Designing a minibinder for an HxlR-type protein

The target is an HTH hxlR-type domain-containing protein from Bacillota.

Target sequence: MAESNKKTFYCNVELSLDIIGGKWKPLIIHHIGGAGVIRYGQLKRKIPNINERVLSRQLRELEEANLIQRKIYDEVPPRVEYSLIGMGKTLVPILNELGSWGAEYNQTYQHGEVDFENEYTE

Starting binder sequence: SSPLEDYFYYLMDQKYGDDDDDDDDDNDEIWKRAKEEFQRYIRENGAESDEEIYEAMKAFFAR

The two are predicted to dock like this:
Amino acid sequence: MAESNKKTFYCNVELSLDIIGGKWKPLIIHHIGGAGVIRYGQLKRKIPNINERVLSRQLRELEEANLIQRKIYDEVPPRVEYSLIGMGKTLVPILNELGSWGAEYNQTYQHGEVDFENEYTE
Amino acid sequence: SSPLEDYFYYLMDQKYGDDDDDDDDDNDEIWKRAKEEFQRYIRENGAESDEEIYEAMKAFFAR
Repeated sequence: MAESNKKTFYCNVELSLDIIGGKWKPLIIHHIGGAGVIRYGQLKRKIPNINERVLSRQLRELEEANLIQRKIYDEVPPRVEYSLIGMGKTLVPILNELGSWGAEYNQTYQHGEVDFENEYTE
Repeated sequence: SSPLEDYFYYLMDQKYGDDDDDDDDDNDEIWKRAKEEFQRYIRENGAESDEEIYEAMKAFFAR
């Protein structure tokens, strides 16, 4: 098969996972969307198991995918904020449905415990 | 978390972020050491105010 400039996927789920898959990207999008605008440290507190190098890389990849924007305000010290843009906003209801599915699964099988304190922390 | 800490990690990504990992523990160690070195750097320079720490941060990353 001739090489192409674009990756080939064999279903749309595979395509979606290539863009927003993995352990961290859906969590990041969910929490940015819930906050509207959020600083790096506030986001880190909502995902406490992520380390800073990984969070920074994930944010950069999401920015490169045109799902979030980074704003750096010209003040001292500079304020760095993240928010959803474009198709990043359309993922909010999709991820909410994923969360609903997870809650129903957990009600059925008691897979784990969900700590909602991070959902509502500033 | 403070705007200073947020900006520190922004600068870390600018300097080291393009060395992408595929589970490269050496990159995690670099970030850990850089944070520890910066914390030592501001302590040794007596930087206490946000402005002083910001100036120290710029000097640190200019090295």

All structures and binding effects here are computed rather than measured, so however plausible, they remain predictions.

Q: Does S1A/Y10F/D13T/D28N make the binder–target association less stable? Binder Ser1 rests on target Gly41 and Tyr10 on target Arg70 and Ile72, while Asp13 and Asp28 form salt bridges with target Arg60 and Arg53.

A: Yes, it is predicted to be far less stable, and the starting design remains the parent sequence. No reliable pose emerges, but removing two acids that pair with arginines is a plausible cause.

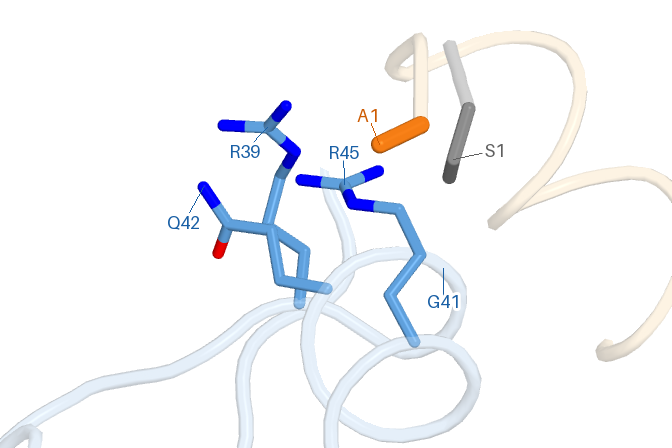
S1A near target Arg39 and Gly41, with the old side chain gray, the new one orange and target residues blue. Here and below, any dashes link polar atoms that lie close in one sampled model; some don't hold up in repeat predictions, and the text doesn't count them.

Q: Is binding diminished in the S1P/D6E/W31F/K32R mutant? Binder Ser1 touches target Gly41, and Asp6 pairs with target Arg39. In helix 2, Trp31 covers target Glu52, Arg53 and Ser56, while Lys32 has no steady partner.

A: Yes, predicted binding is greatly diminished, and the binder cannot be placed with confidence. A longer acid and a smaller ring may fit poorly despite their similar chemistry.

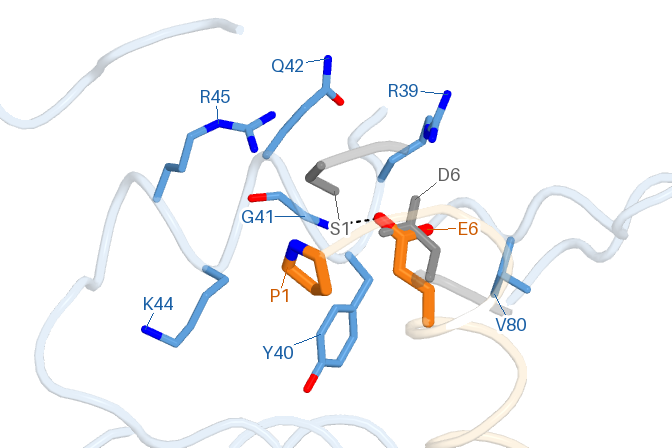
D6E and S1P near target Arg39, Tyr40 and Gly41.

Q: Which direction does affinity move with S2G/D20E? Both are binder loop positions, with Ser2 grazing target Arg39 and Asp20 grazing target Arg57.

A: Predicted affinity stays about where it was, so the parent sequence stands. Binder residues 20 to 22 gain hydrogen bonds to target Arg53, Arg57 and Gln58, while Ser1 leaves target Gly41. Extra contacts need not bring a net gain.

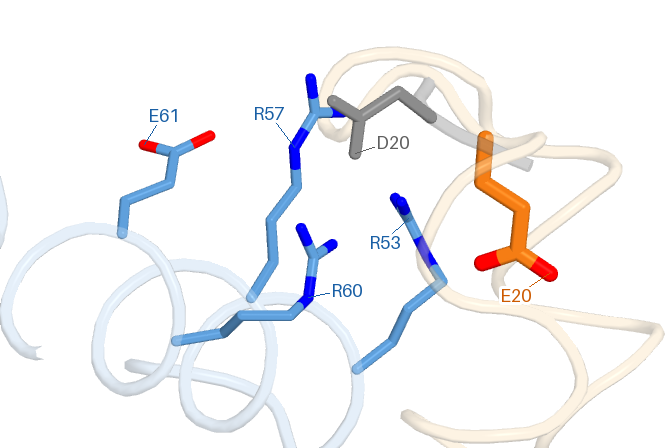
D20E near target Arg53 and Arg57.

Q: Could D18G/D20E weaken the interaction? In the binder's acidic loop, Asp18 and Asp20 only brush target Arg60 and Arg57.

A: Unlikely; it is predicted to strengthen it, and this becomes the parent sequence. Gly18 takes over binder Gly17's backbone hydrogen bond to target Arg60. Glu20 forms a salt bridge with target Arg53, and the loop backbone bonds to target Arg53 and Arg57. Together, a flexible glycine and a longer acid may help the loop settle against these arginines.

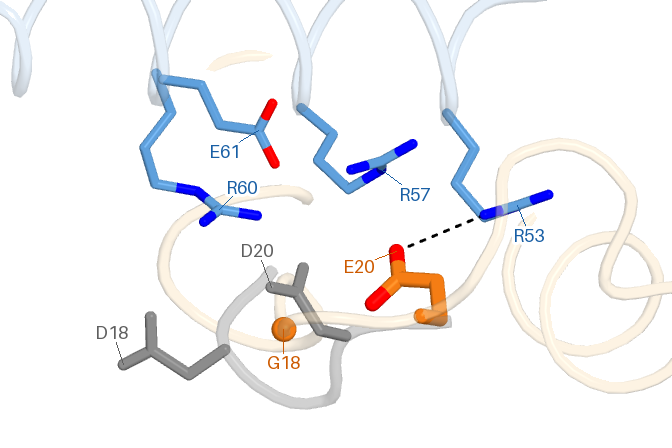
D20E and D18G near target Arg53, Arg57 and Arg60.

Q: Would swapping the parent sequence for S1A/Y7F/D28S/E51P improve our hit? Binder Ser1 contacts target Arg39 and Gly41, Tyr7 lies on target Pro78, Asp28 engages target Asn51 and Arg53, and Glu51 skims target Val76.

A: No, it is a large predicted setback, with no dependable pose. Losing the Asp28 salt bridge or putting proline into helix 3 could be responsible.

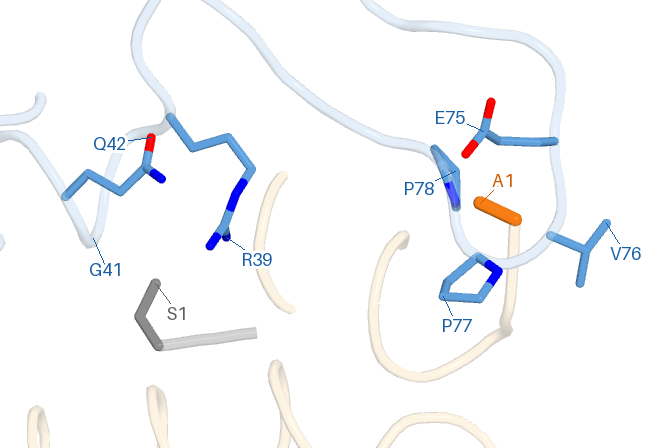
S1A near target Arg39 and Gly41, with the mutant laid onto the earlier design's pose.

Q: Should I expect P3N/N27A/A34K/I42V to boost binding? Binder Pro3, in helix 1, lightly touches target Arg39, Pro77 and Pro78. In helix 2, Asn27 leans on target Arg53, while Ala34 and Ile42 make no lasting target contact.

A: Yes, a boost is predicted, and all four changes carry forward. Asn3 hydrogen-bonds to the backbone of target Pro77 and nestles against Pro77, Pro78 and Arg79. The other three gain no contacts, so Asn3 is the likeliest contributor, though it is not tested alone.

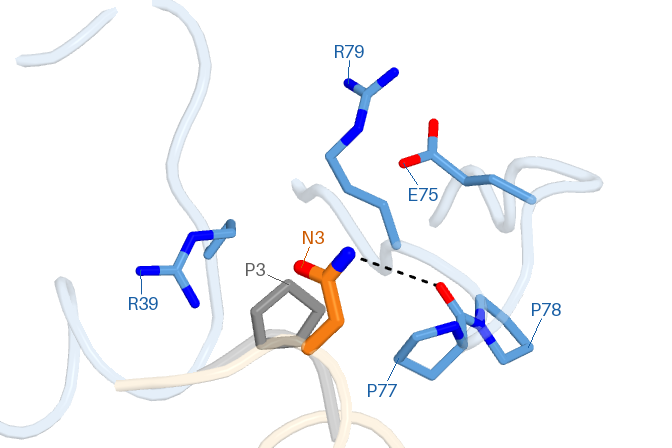
P3N near target Pro77, Pro78 and Arg79.

Q: Does N3D/L4Y/E20P/D28M make the association less stable? Binder Asn3 and Leu4 sit on target Pro77, while Glu20 and Asp28 both pair with target Arg53.

A: Yes, the modelled association is much less stable. Asp3 gains a salt bridge to target Arg39 and Tyr4 stays on target Pro77, but Pro20 loses its hold and Met28 merely rests against target Asn51 and Arg53. Taking both acids from that arginine probably outweighs the gain.

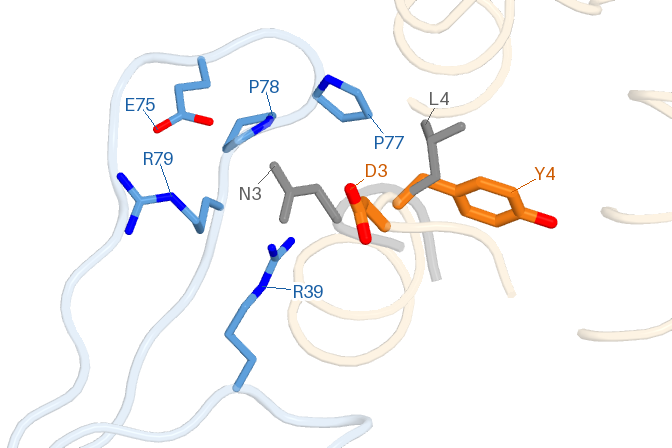
N3D and L4Y near target Arg39 and Pro77.

Q: Is binding diminished in the Y10L/D23N/D25P/K32A mutant? Binder Tyr10 lies against target Arg70 and Ile72, Asp23 grazes target Arg53, and Asp25 and Lys32 have no steady target partners.

A: No, predicted binding is enhanced, and this becomes the parent sequence. Leu10 and Asn23 keep the same partners, and Asn3 loses its hydrogen bond to target Pro77, so the contacts do not explain the gain. Proline may help define the start of helix 2.

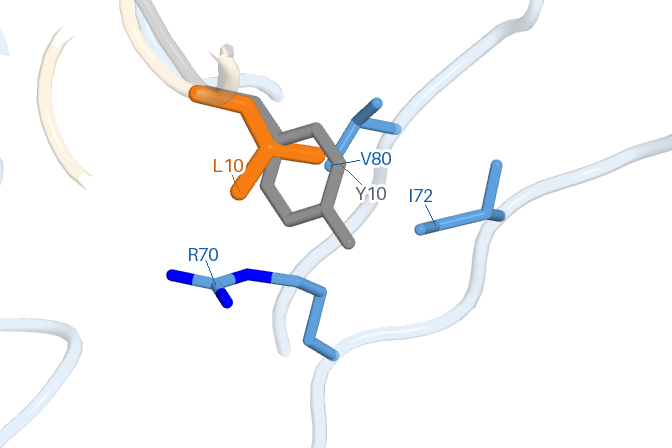
Y10L near target Arg70, Ile72 and Val80.

Q: Which way does affinity move with N3S/L10Y/G18D/D50E? Binder Asn3 lies along target Pro77 to Arg79, Leu10 meets target Arg70 and Ile72, Gly18 bonds to target Arg60, and Asp50 in helix 3 touches target Pro77.

A: Downward, in the prediction. Tyr10 and Glu50 keep their partners, and Asp18 and Asp19 add salt bridges to target Arg53 and Arg60. The smaller Ser3 hardly reaches the target's proline loop, which may account for the decline.

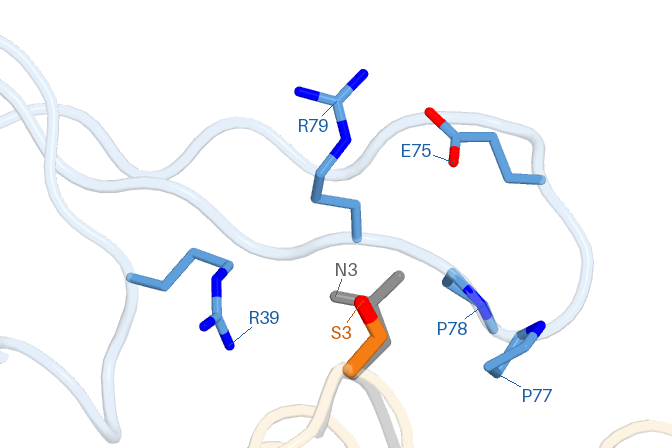
N3S near target Pro77, Pro78 and Arg79.

Q: Could Y7E/Y9H/L10D/D21N weaken the interaction? Along binder helix 1, Tyr7 covers target Pro78 and Val80, Tyr9 target Tyr40 and Glu52, and Leu10 target Arg70 and Ile72. The Asp21 backbone bonds to target Arg53.

A: Yes, it is expected to weaken it severely, and no trustworthy pose is found. Acids at positions 7 and 10 probably pay heavily for shedding water against a largely nonpolar patch.

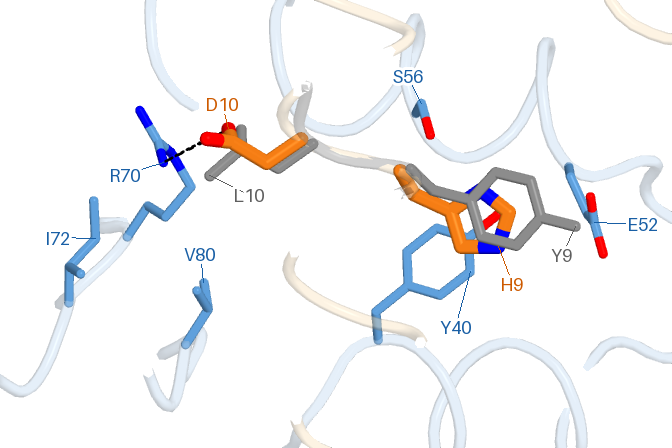
Y9H and L10D near target Tyr40, Glu52, Arg70 and Ile72.

Q: Would swapping the parent sequence for Y9E/L10I/D13V/D21P improve our hit? Binder Tyr9 touches target Tyr40 and Glu52, Leu10 meets target Arg70 and Ile72, Asp13 pairs with target Arg60, and the Asp21 backbone bonds to target Arg53.

A: No, the prediction is a major setback. Glu9 gains a salt bridge to target Arg70 and hydrogen bonds to target Ser56 and Tyr82, Ile10 also reaches target Val80, and Pro21 keeps the backbone bond. However, Val13 loses the salt bridge, and binder Glu5 approaches the like-charged target Glu52. Those costs and the missing aromatic ring probably dominate.

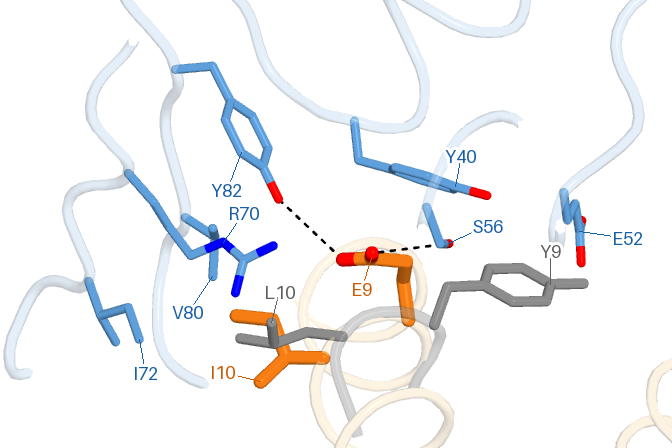
Y9E and L10I near target Tyr40, Ser56, Arg70 and Val80.

Q: Should I expect L10Y/G18D/D24N/A32K to boost binding? Binder Leu10 contacts target Arg70 and Ile72, Gly18 bonds to target Arg60, Asp24 brushes target Arg53, and Ala32 has no regular partner.

A: No, predicted binding is about the same, and the parent sequence stays. Tyr10 keeps the same neighbours, Asp18 and Asp19 pair with target Arg53 and Arg60, and Asn3 regains its bond to target Pro77. Since L10Y/G18D is tolerated here, the decline with N3S/L10Y/G18D/D50E more likely comes from N3S or D50E.

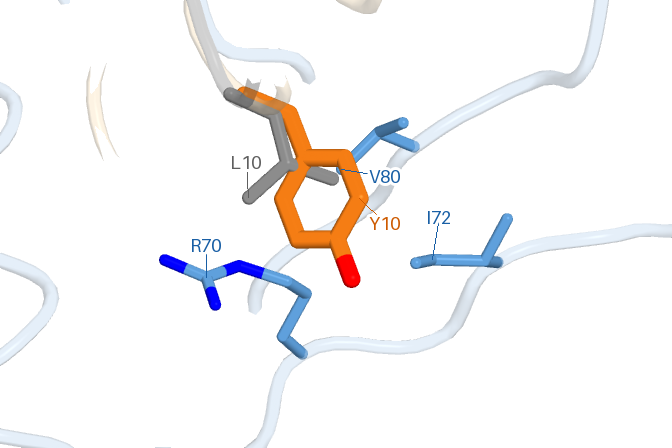
L10Y near target Arg70, Ile72 and Val80.

Q: Does L4N/Y7M/D13P/D28K make the association less stable? Binder Leu4 and Tyr7 cover target Pro77, Pro78 and Val80, while Asp13 and Asp28 pair with target Arg60 and Arg53.

A: Yes, computed stability falls sharply, and the pose is uncertain. Proline may distort helix 1, and lysine would put a positive charge beside target Arg53.

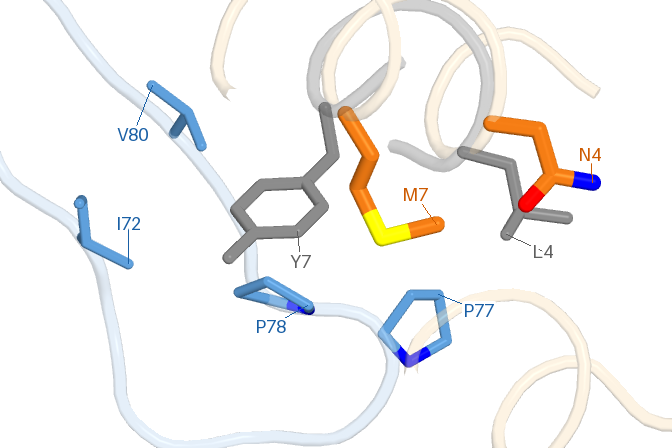
Y7M and L4N near target Pro77, Pro78 and Val80.

Q: Is binding diminished in the L4E/Y7F/D13E/G18A mutant? Binder Leu4 and Tyr7 lie on the target's proline loop, while Asp13 and the Gly18 backbone hold target Arg60.

A: Yes, predicted binding is much diminished. Without a reliable pose the cause is unclear, but Glu4 may suit target Pro77 poorly, and the longer Glu13 may misalign its salt bridge.

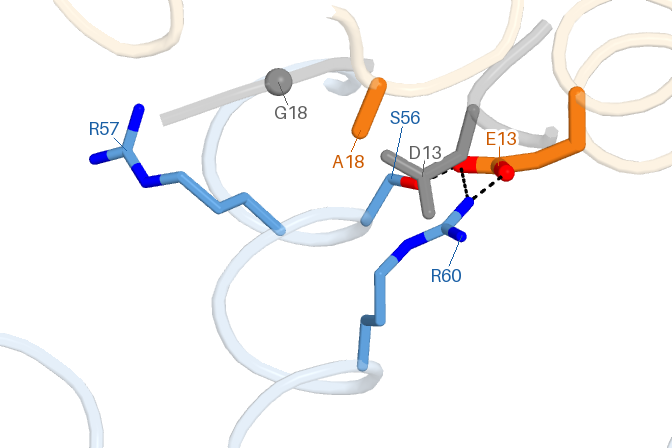
D13E and G18A near target Ser56, Arg57 and Arg60.

Q: Which direction does affinity move with L4I/D6E/A27T/E51Q? Binder Leu4 touches target Pro77, Asp6 engages target Arg39, Tyr40 and Gly41, Ala27 meets target Arg53, and Glu51 rests on target Val76.

A: Steeply downward, as modelled. All four positions keep their partners and Asn3 gains hydrogen bonds, so the contacts explain little. Binder Glu5 does move near target Glu52, risking repulsion, and the beta-branched isoleucine and threonine may strain their helices.

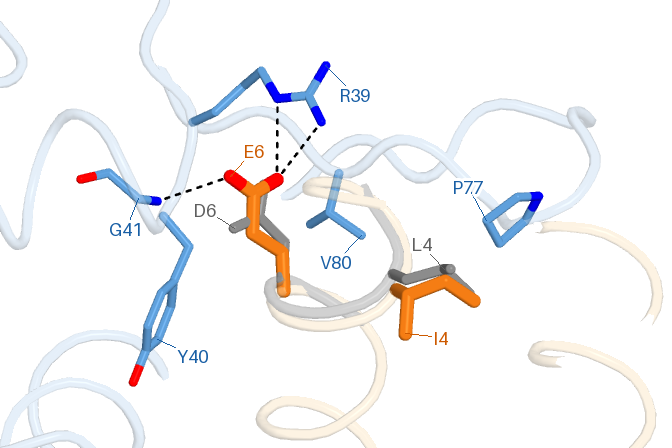
D6E and L4I near target Arg39, Tyr40, Gly41 and Pro77.

Q: Could D22F/W31R weaken the interaction? Binder Asp22 forms a salt bridge with target Arg57 and a hydrogen bond with target Gln58, while Trp31 spans target Glu52, Arg53 and Ser56.

A: Yes, a large weakening is predicted. Phe22 lies against target Arg53, Val54 and Arg57 but loses both of those polar links, and Arg31 touches only target Arg53. Binder Gly18 and Glu20 also lose their backbone bonds. Removing an acid and adding a base probably suits this arginine-rich helix poorly.

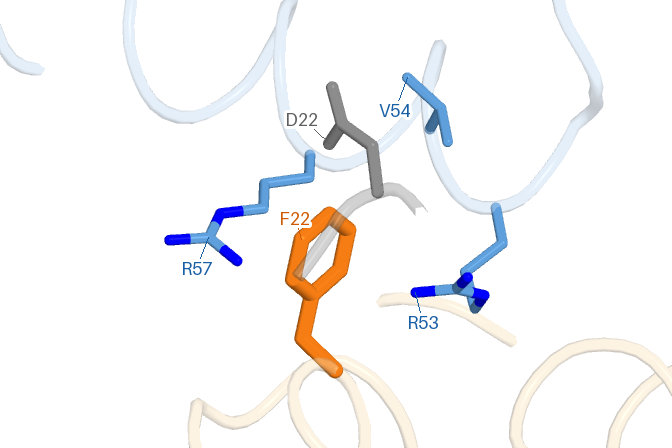
D22F near target Arg53, Val54 and Arg57, with the old binder laid onto the new pose.

The best design combines D18G/D20E, P3N/N27A/A34K/I42V and Y10L/D23N/D25P/K32A. It is predicted to bind far better than the start, with a confidently modelled interface.

Final binder sequence: SSNLEDYFYLLMDQKYGGDEDDNDPDADEIWARKKEEFQRYVRENGAESDEEIYEAMKAFFAR

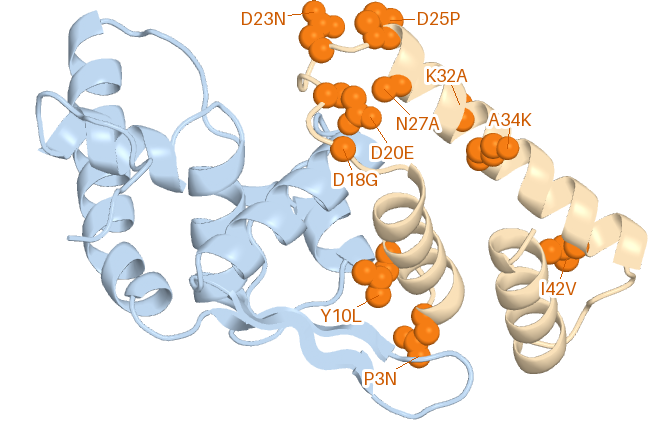
The final complex, with the target pale blue, the binder pale orange and side chains that differ from the start as orange spheres.

The predictions favor a binder that meets the target's arginines with well-placed acids: Asp6 for target Arg39, Asp13 for target Arg60, Asp22 for target Arg57 and Asp28 for target Arg53. The binder loop from 18 to 22 adds backbone hydrogen bonds to the last three.

They also favor nonpolar cover for the target's Val76 to Val80 stretch, supplied by binder Leu4, Tyr7 and Tyr54, with Asn3 alongside. Aromatic binder Tyr9 and Trp31 lie on target Tyr40, Glu52 and Arg53, while position 10 accepts leucine or tyrosine against target Arg70 and Ile72.

Because the changes come in groups, individual blame is an inference. Still, the predictions argue against removing the anchoring aspartates, lengthening Asp6 or Asp13 to glutamate, putting acids at binder positions 4, 7, 9 or 10, and replacing Tyr7 or Trp31.